Designing a minibinder against a Mycolicibacter DUF732 protein

The target is a DUF732 domain-containing protein from Mycolicibacter: MDPGYCGARQDPLDCVPYDGPTPPPLSRGEATYLTLVRPGYSADDATLLRIGRGTCNMLRGGTSSNYVVKDIASHLQTPQADAAHLLNAANAQICPDLTIGPDGVARRFSDRSDSYNIGYREGVEPKFLEYINEFGESPEHLCREMSDTRRDVKLGGNPNIDPADYVRGCLAGIRDARKSTEPPHR

The starting design is an 89-residue minibinder: MTKEKREELKELLEAIPSEDLDKLLELTDKFIDEDFENDPEVKAKFEAIIKKGQEALKEIEKQGKTKESKKAKHKLFLAIFNEFLDLIS

A model of the two together, with the target as the first chain:
């Protein structure tokens, strides 16, 4: 831990001596993150902020979310469920540009095209069309339901997937899968 | 893992009938034992997906055998199937 960092609520003169650069001011997301996690931990704001920033750095570096949860749990000596809540708060508030995929690896969403591509890749697979044919469900209804499932954290999903872009890609994928299985026009 | 092995696993996954979640989970357990023994990070990801899938299946089965639970099982199959494809891609 960096002993020179103090939380925003502490008088700098009451902190341990700090001989490094002035700490950067809190972003709005960092302040919100601290509000969300502070009640659940005995660590001070400086420690929680360092861990939250470190979480985002590890995610940016390609470290899996499962490993990051274990790392947080070790640093704070807390159950992994509590560490997962901290990871989710840090991801949502400090690094909202990162989306944790189904493999646990975070990727930058710089625009909404990644949600479209995920939807398309899944919708073009024959198994979506098989589901539609078996249950008589509209492609739009299936795509909306699969968007909800793919965003469900309990199933390892990514809550940062944009539902509208996913559905748009999913519909395009199903349309292309249907073209592959339809007889040629006469 | 090699490109050839990756394609082999993809073909095996694609061959599983769409509603057969038990077969999907069984096949991926076999991957863990035979194909990923020396790749602990990939192995751990497969194990986590299988565990989450089994837990979700138990919750669905608590609802009994209904039209809604049958559709929920099939959607769970699609979600897990796609996670495995992403992992081996």
């Amino acid at each position: 831990m960096d002993p020179g960092y103090c939380g925003a609520r502490q008088d700098p003169l009451d902190c341990v001596p700090y001989d490094g650069p002035t700490p950067p001011p809190l972003s709005r997301g960092e302040a919100t993150y601290l509000t969300l996690v502070r009640p659940g931990y005995s660590a001070d704001d400086a420690t929680l902020l360092r861990i939250g920033r470190g979480t985002c750095n590890m995610l940016r570096g390609g470290t899996s979310s499962n490993y990051v949860v274990k790392d947080i749990a070790s640093h704070l000596q807390t159950p992994q469920a509590d560490a997962a809540h901290l990871l989710n708060a840090a991801n949502a508030q400090i690094c909202p540009d990162l989306t944790i995929g189904p493999d646990g690896v975070a990727r930058r969403f710089s625009d909404r095209s990644d949600s479209y591509n995920i939807g398309y890749r899944e919708g073009v697979e024959p198994k979506f069309l098989e589901y539609i044919n078996e249950f008589g469900e509209s492609p739009e209804h299936l795509c909306r339901e699969m968007s909800d499932t793919r965003r469900d954290v309990k199933l390892g999903g990514n809550p940062n997937i944009d539902p509208a872009d996913y559905v748009r890609g999913c519909l395009a994928g199903i349309r292309d899968a249907r073209k592959s299985t339809e007889p040629p026009h006469r | 893992m090699t490109k050839e092995k990756r394609e082999e696993l993809k073909e095996l996954l694609e061959a599983i009938p769409s509603e057969d979640l038990d077969k999907l989970l069984e096949l991926t357990d076999k991957f863990i034992d035979e194909d990923f023994e020396n790749d602990p990070e990939v192995k751990a990801k497969f194990e986590a997906i299988i565990k989450k899938g089994q837990e979700a299946l138990k919750e669905i089965e608590k609802q009994g055998k209904t039209k809604e639970s049958k559709k929920a099982k099939h959607k769970l199959f699609l979600a897990i199937f796609n996670e495995f494809l992403d992992l081996i891609s």

The site on the target is largely helical. It combines hydrophobic side chains (F128, Y131, F135, M146) with acidic ones (E122, E125, E134, E137, E145) and basic ones (R121, K127, R150), and a loop contributes D152, K154, L155 and G156. Throughout, residues numbered above 100 belong to the target and the rest to the binder.

All effects on binding described here, like the structures themselves, are computed predictions and not laboratory measurements. Each round makes one or two swaps in the parent sequence, meaning the best design so far, and is judged against it.

Round 1 makes the swap K52E in the binder's third helix, and the result is expected to be a much stronger binder. The starting design cannot be placed reliably on the target, whereas this one docks with E52 against K154 and L155. Removing a positive charge next to the target's K154 plausibly relieves repulsion. This variant becomes the parent sequence.

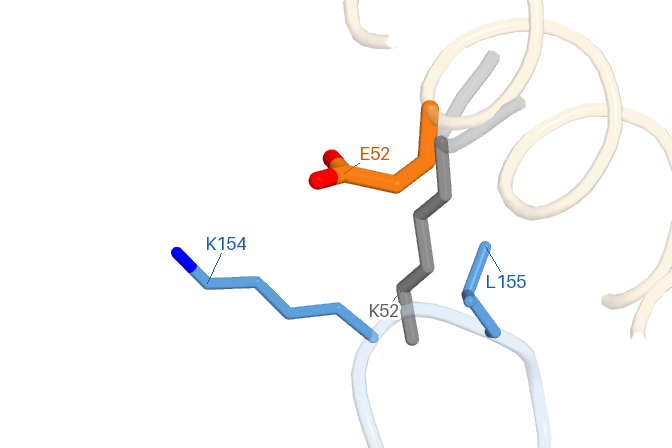
K52E beside target K154 and L155, with the old side chain in gray, the new one in orange and target residues in blue. In every panel, a dashed line is a polar contact in that particular model; only those that persist from model to model count as bonds in the text.

Round 2 tries N82Y in the fourth helix, and predicted binding is essentially unchanged. N82 touches the target's E122 and R150. Tyrosine leaves R150, reaches E125 and F128, and hydrogen-bonds to the E122 backbone. Losses elsewhere, including L78 against Y131, may cancel these gains. The parent sequence keeps N82.

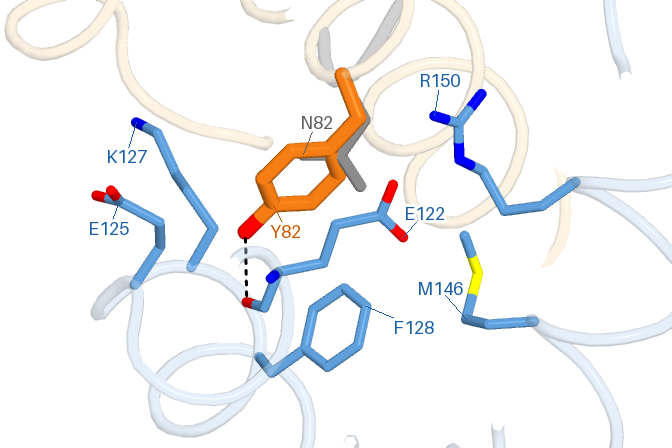
N82Y with target E122, E125, F128 and R150.

In round 3, K71I is predicted to diminish binding sharply. K71, in the fourth helix, lies against the target's F135 and forms a salt bridge with E137. Isoleucine offers a hydrophobic surface but no charge to pair with that glutamate, which may be why the variant has no dependable placement. It is dropped.

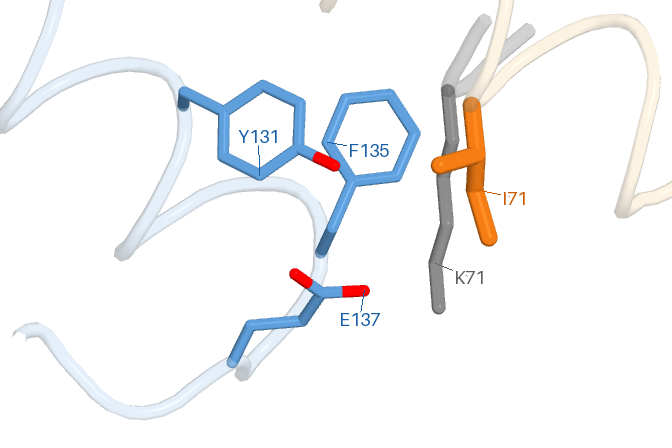
K71I with target Y131, F135 and E137.

Round 4 combines E14K in the first helix with H74F in the fourth, and the modelled interface improves. E14 sits near the like charge of the target's E125; lysine turns that repulsion into a salt bridge and keeps the backbone hydrogen bond to K127. F74 retains the histidine's contacts with Y131 and F135 and adds E130, although K71 stops packing against E137. Both swaps carry forward, and their contributions cannot be separated.

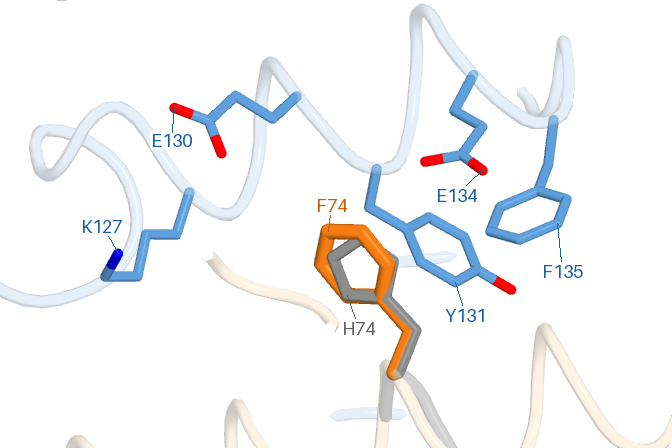
H74F with target E130, Y131, E134 and F135.

With N82D, round 5 gives what is expected to be a weaker binder. Aspartate is about the size of asparagine, but it brings a negative charge close to the target's E122 and exchanges the R150 contact for F128. Since uncharged tyrosine is tolerated here, repulsion is the likely cause. The swap is discarded.

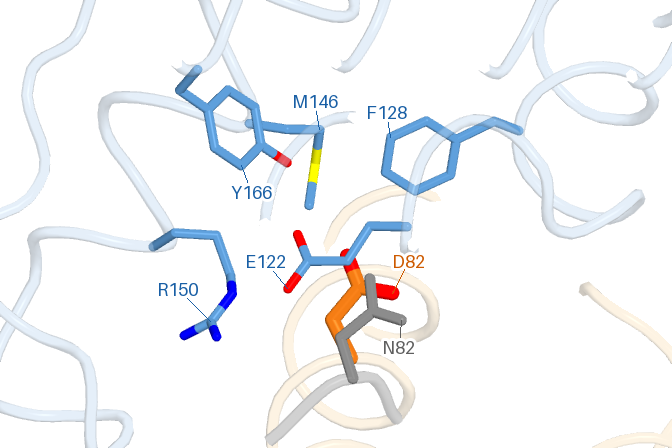
N82D with target E122, F128 and R150.

Round 6 introduces K75I in the fourth helix, which is predicted to boost binding. Lysine touches the target's Y131 and pairs with E145. Isoleucine gives up that salt bridge to nestle against Y131 and M146, while K71 regains its packing against E137. Covering this hydrophobic patch seems to be worth more than the charge pair. I75 joins the parent sequence.

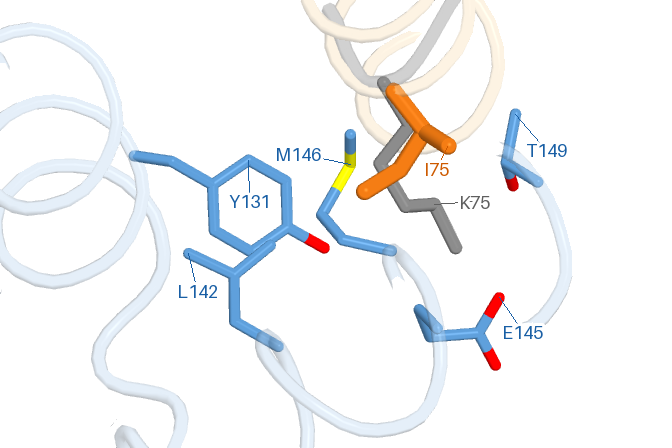
K75I with target Y131, E145 and M146.

Round 7 pairs E52H with L78V, and the modelled interface deteriorates greatly. H52 touches K154 and L155 but has no negative charge to offer the lysine. In the fourth helix, L78 rests on the target's K127, F128 and M146, and the shorter valine no longer reaches K127. Either change could be responsible, and neither is kept.

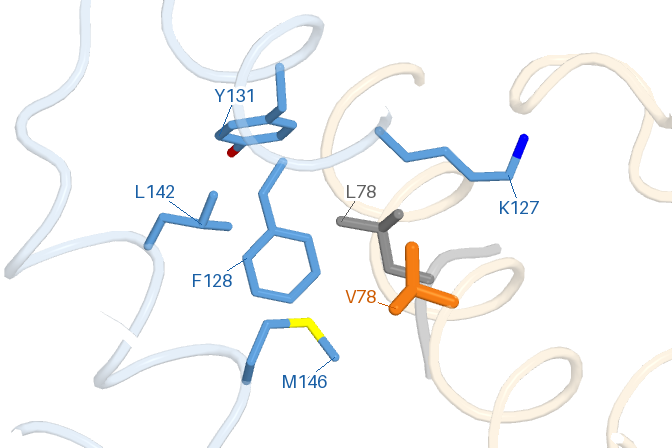
L78V with target K127, F128 and M146.

K71P and A79H, in round 8, are together expected to make a far weaker binder. No reliable complex emerges. Proline removes the salt bridge to E137 and tends to disrupt helices. A79 only grazes the target's M146, T149, R150 and L155, where a bulky histidine may lack room. The parent sequence stands.

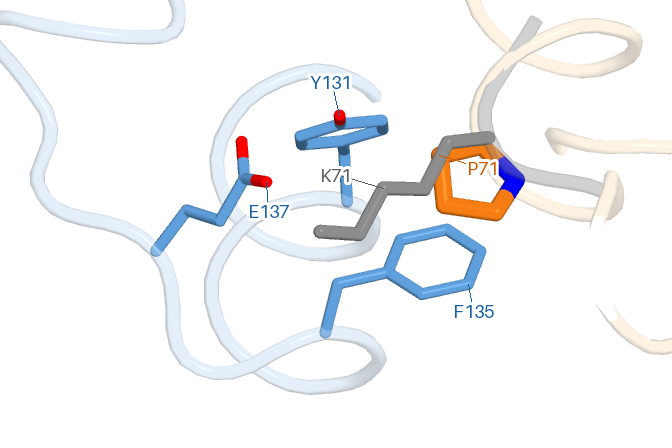
K71P with target Y131, F135 and E137.

Round 9 brings A56E and F74K, and the pair is predicted to boost binding. K74 still lies along the target's Y131 and F135, as the long hydrocarbon stem of lysine allows, and replaces the E130 contact with a salt bridge to E134. In the third helix, A56 has no lasting contact, while E56 sits near the like-charged D152. Elsewhere, E19 is no longer close to the like charge of E134. The new salt bridge is an appealing explanation, but neither swap is tested alone. Both are adopted.

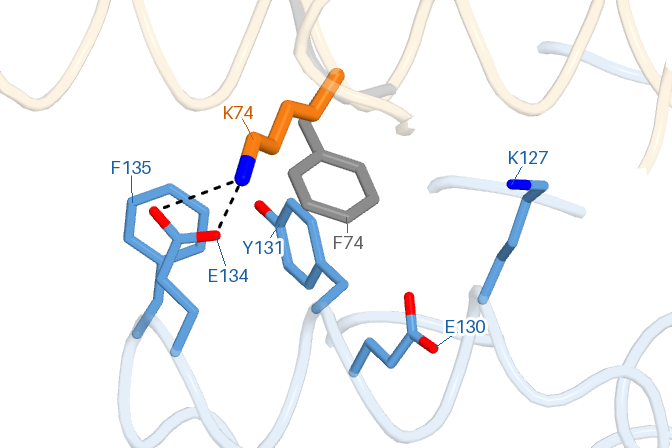
F74K with target E130, Y131, E134 and F135.

In round 10, L13K with E52R is predicted to diminish binding severely. L13, in the first helix, only brushes the target's K127, while E52 rests on K154 and L155. The variant has no trustworthy placement and is set aside. Arginine restores the positive charge that the starting design has at position 52, so repulsion by K154 is plausible, though K13 could also disturb the binder's fold.

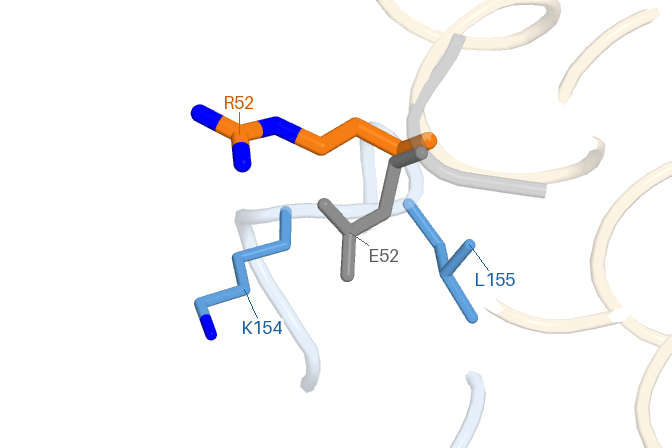
E52R with target K154 and L155.

Round 11 tests L78E with N82H, and the modelled interface deteriorates markedly. E78 gains a salt bridge to K127 and a hydrogen bond to Y131, and H82 trades R150 for a hydrogen bond to E125. However, E78 puts a charge against hydrophobic F128 and M146 and near acidic E125. K14 also loses its salt bridge, and both K14 and I16 lose backbone hydrogen bonds to K127. The new polar contacts apparently cannot repay these costs, and both swaps are dropped.

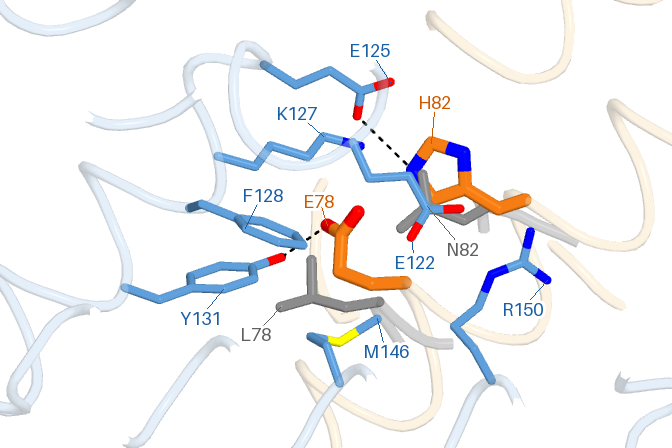
L78E and N82H with target E122, E125, K127, F128, Y131 and M146.

Round 12 makes E52Y and K70G, giving what is expected to be a much weaker binder. Tyrosine removes the acid beside K154. Glycine removes K70's salt bridge to E134 and its contact with F135, and may loosen the fourth helix. The variant cannot be docked with confidence and is not retained.

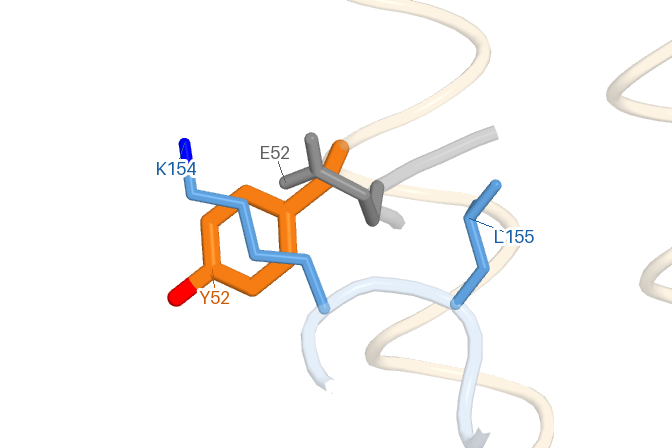
E52Y with target K154 and L155.

L78K alone, in round 13, is predicted to diminish binding drastically. Leucine's seat on the target's K127, F128 and M146 gives way to no settled arrangement at all. Lysine would bring a charge onto a hydrophobic patch and next to another lysine, which suggests that this position needs to be nonpolar. L78 stays.

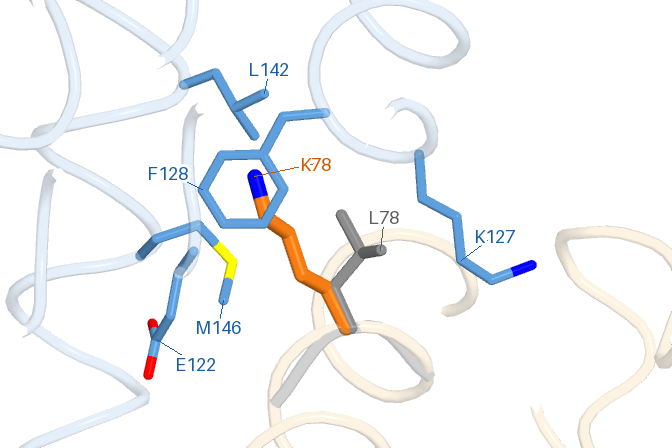
L78K with target K127, F128 and M146.

Round 14 joins L13Q to K71L, and the modelled interface deteriorates steeply. Q13 loses the faint contact with K127. L71 touches Y131, F135 and E137 as lysine does, but cannot form the salt bridge, and the bridges from K14 and K74 also disappear. Packing alone seems insufficient at position 71, though L13Q may share the blame. Neither swap carries forward.

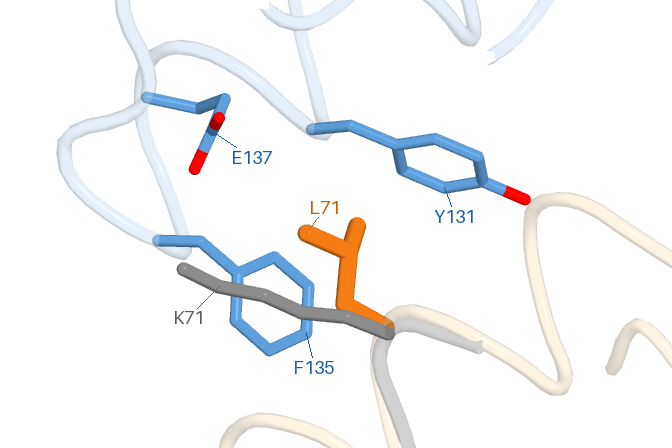
K71L with target Y131, F135 and E137.

Round 15 applies K71I to the current parent sequence, and the variant is expected to be a far weaker binder. As in round 3, no reliable placement survives removal of the lysine that pairs with E137. The swaps adopted since then evidently do not compensate, so K71 remains.

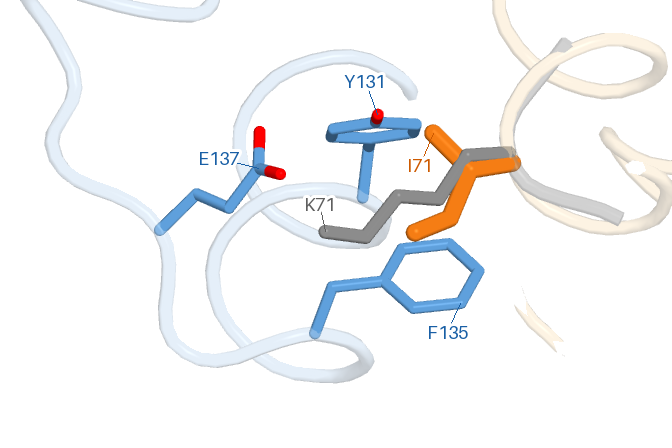
K71I beside target Y131, F135 and E137.

In round 16, F81L in the fourth helix leaves the modelled interface about as good as before. Both side chains lean on the target's K127, and A79 picks up a contact with T149. The aromatic ring appears dispensable, but the parent sequence is unchanged.

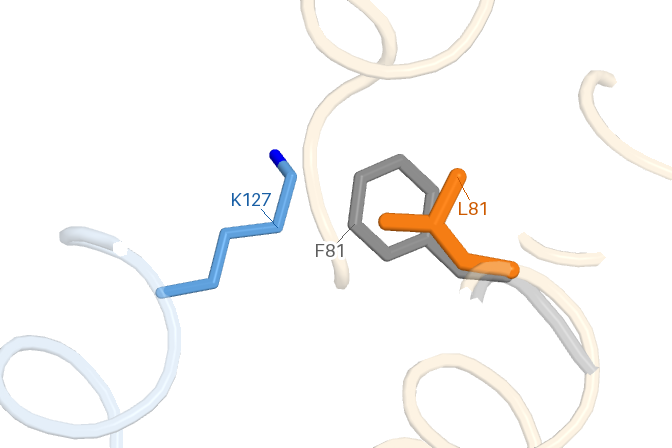
F81L with target K127.

Round 17 combines Q54E and I80L, which are predicted to diminish binding. Position 54, in the third helix, has no persistent target contact before or after, so contacts cannot explain any effect it has. In the fourth helix, I80 presses against L155, which leucine only skims. Side-chain shape may matter there, though the pair leaves this unproven. Both are discarded.

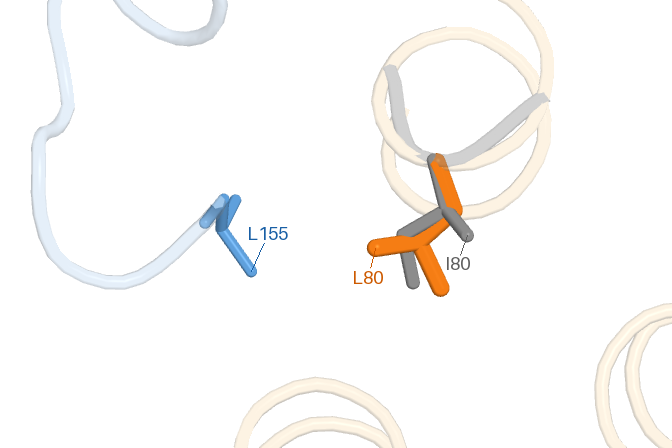
I80L with target L155.

Round 18 makes I49A in the third helix and E83Q in the fourth, and the result is expected to be a weaker binder. I49 covers the target's L155 and G156, while alanine reaches only L155. Q83 reduces a salt bridge with R150 to a hydrogen bond and also leaves G156. I80 and N82 lose contact with L155 and R150, respectively. Lost packing and lost charge pairing could both contribute, and neither swap is kept.

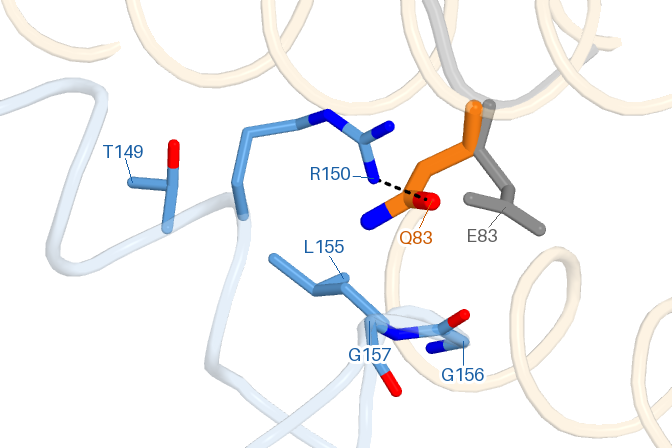
E83Q with target R150, L155 and G156.

The best design overall is the parent sequence from round 9, which differs from the start by E14K, K52E, A56E, H74K and K75I. Its interface is modelled with confidence, and it is expected to be a much stronger binder than the starting design.

Its sequence is: MTKEKREELKELLKAIPSEDLDKLLELTDKFIDEDFENDPEVKAKFEAIIKEGQEELKEIEKQGKTKESKKAKKILFLAIFNEFLDLIS

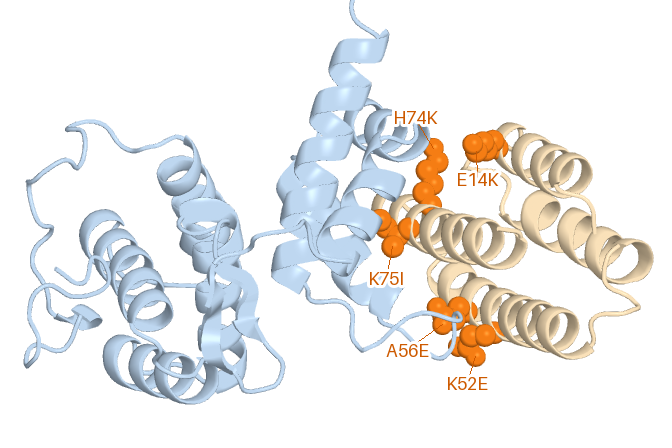
The whole final complex, with the target in pale blue, the binder in pale orange and side chains that differ from the start as orange spheres.

For this target, the predictions favor a binder whose fourth helix has a positive start, a hydrophobic middle and an acidic end. K70, K71 and K74 lie against the target's F135 and pair with E134 or E137, with the clearest evidence for K71. Nonpolar I75 and L78 cover Y131, F128 and M146, while F77 and F81 meet K127, with leucine serving about as well at 81. E83 and D86 pair with R150, and D86 also with R121.

On the flanks, the predictions favor glutamate at 52 beside the target's K154. With less direct support, they favor hydrophobic I49, L76 and I80 around L155, and lysine at 14 facing E125, with backbone hydrogen bonds from K14 and I16 to K127. They argue against an uncharged residue at 71, a charge at 78, a positive residue at 52 and an acid at 82.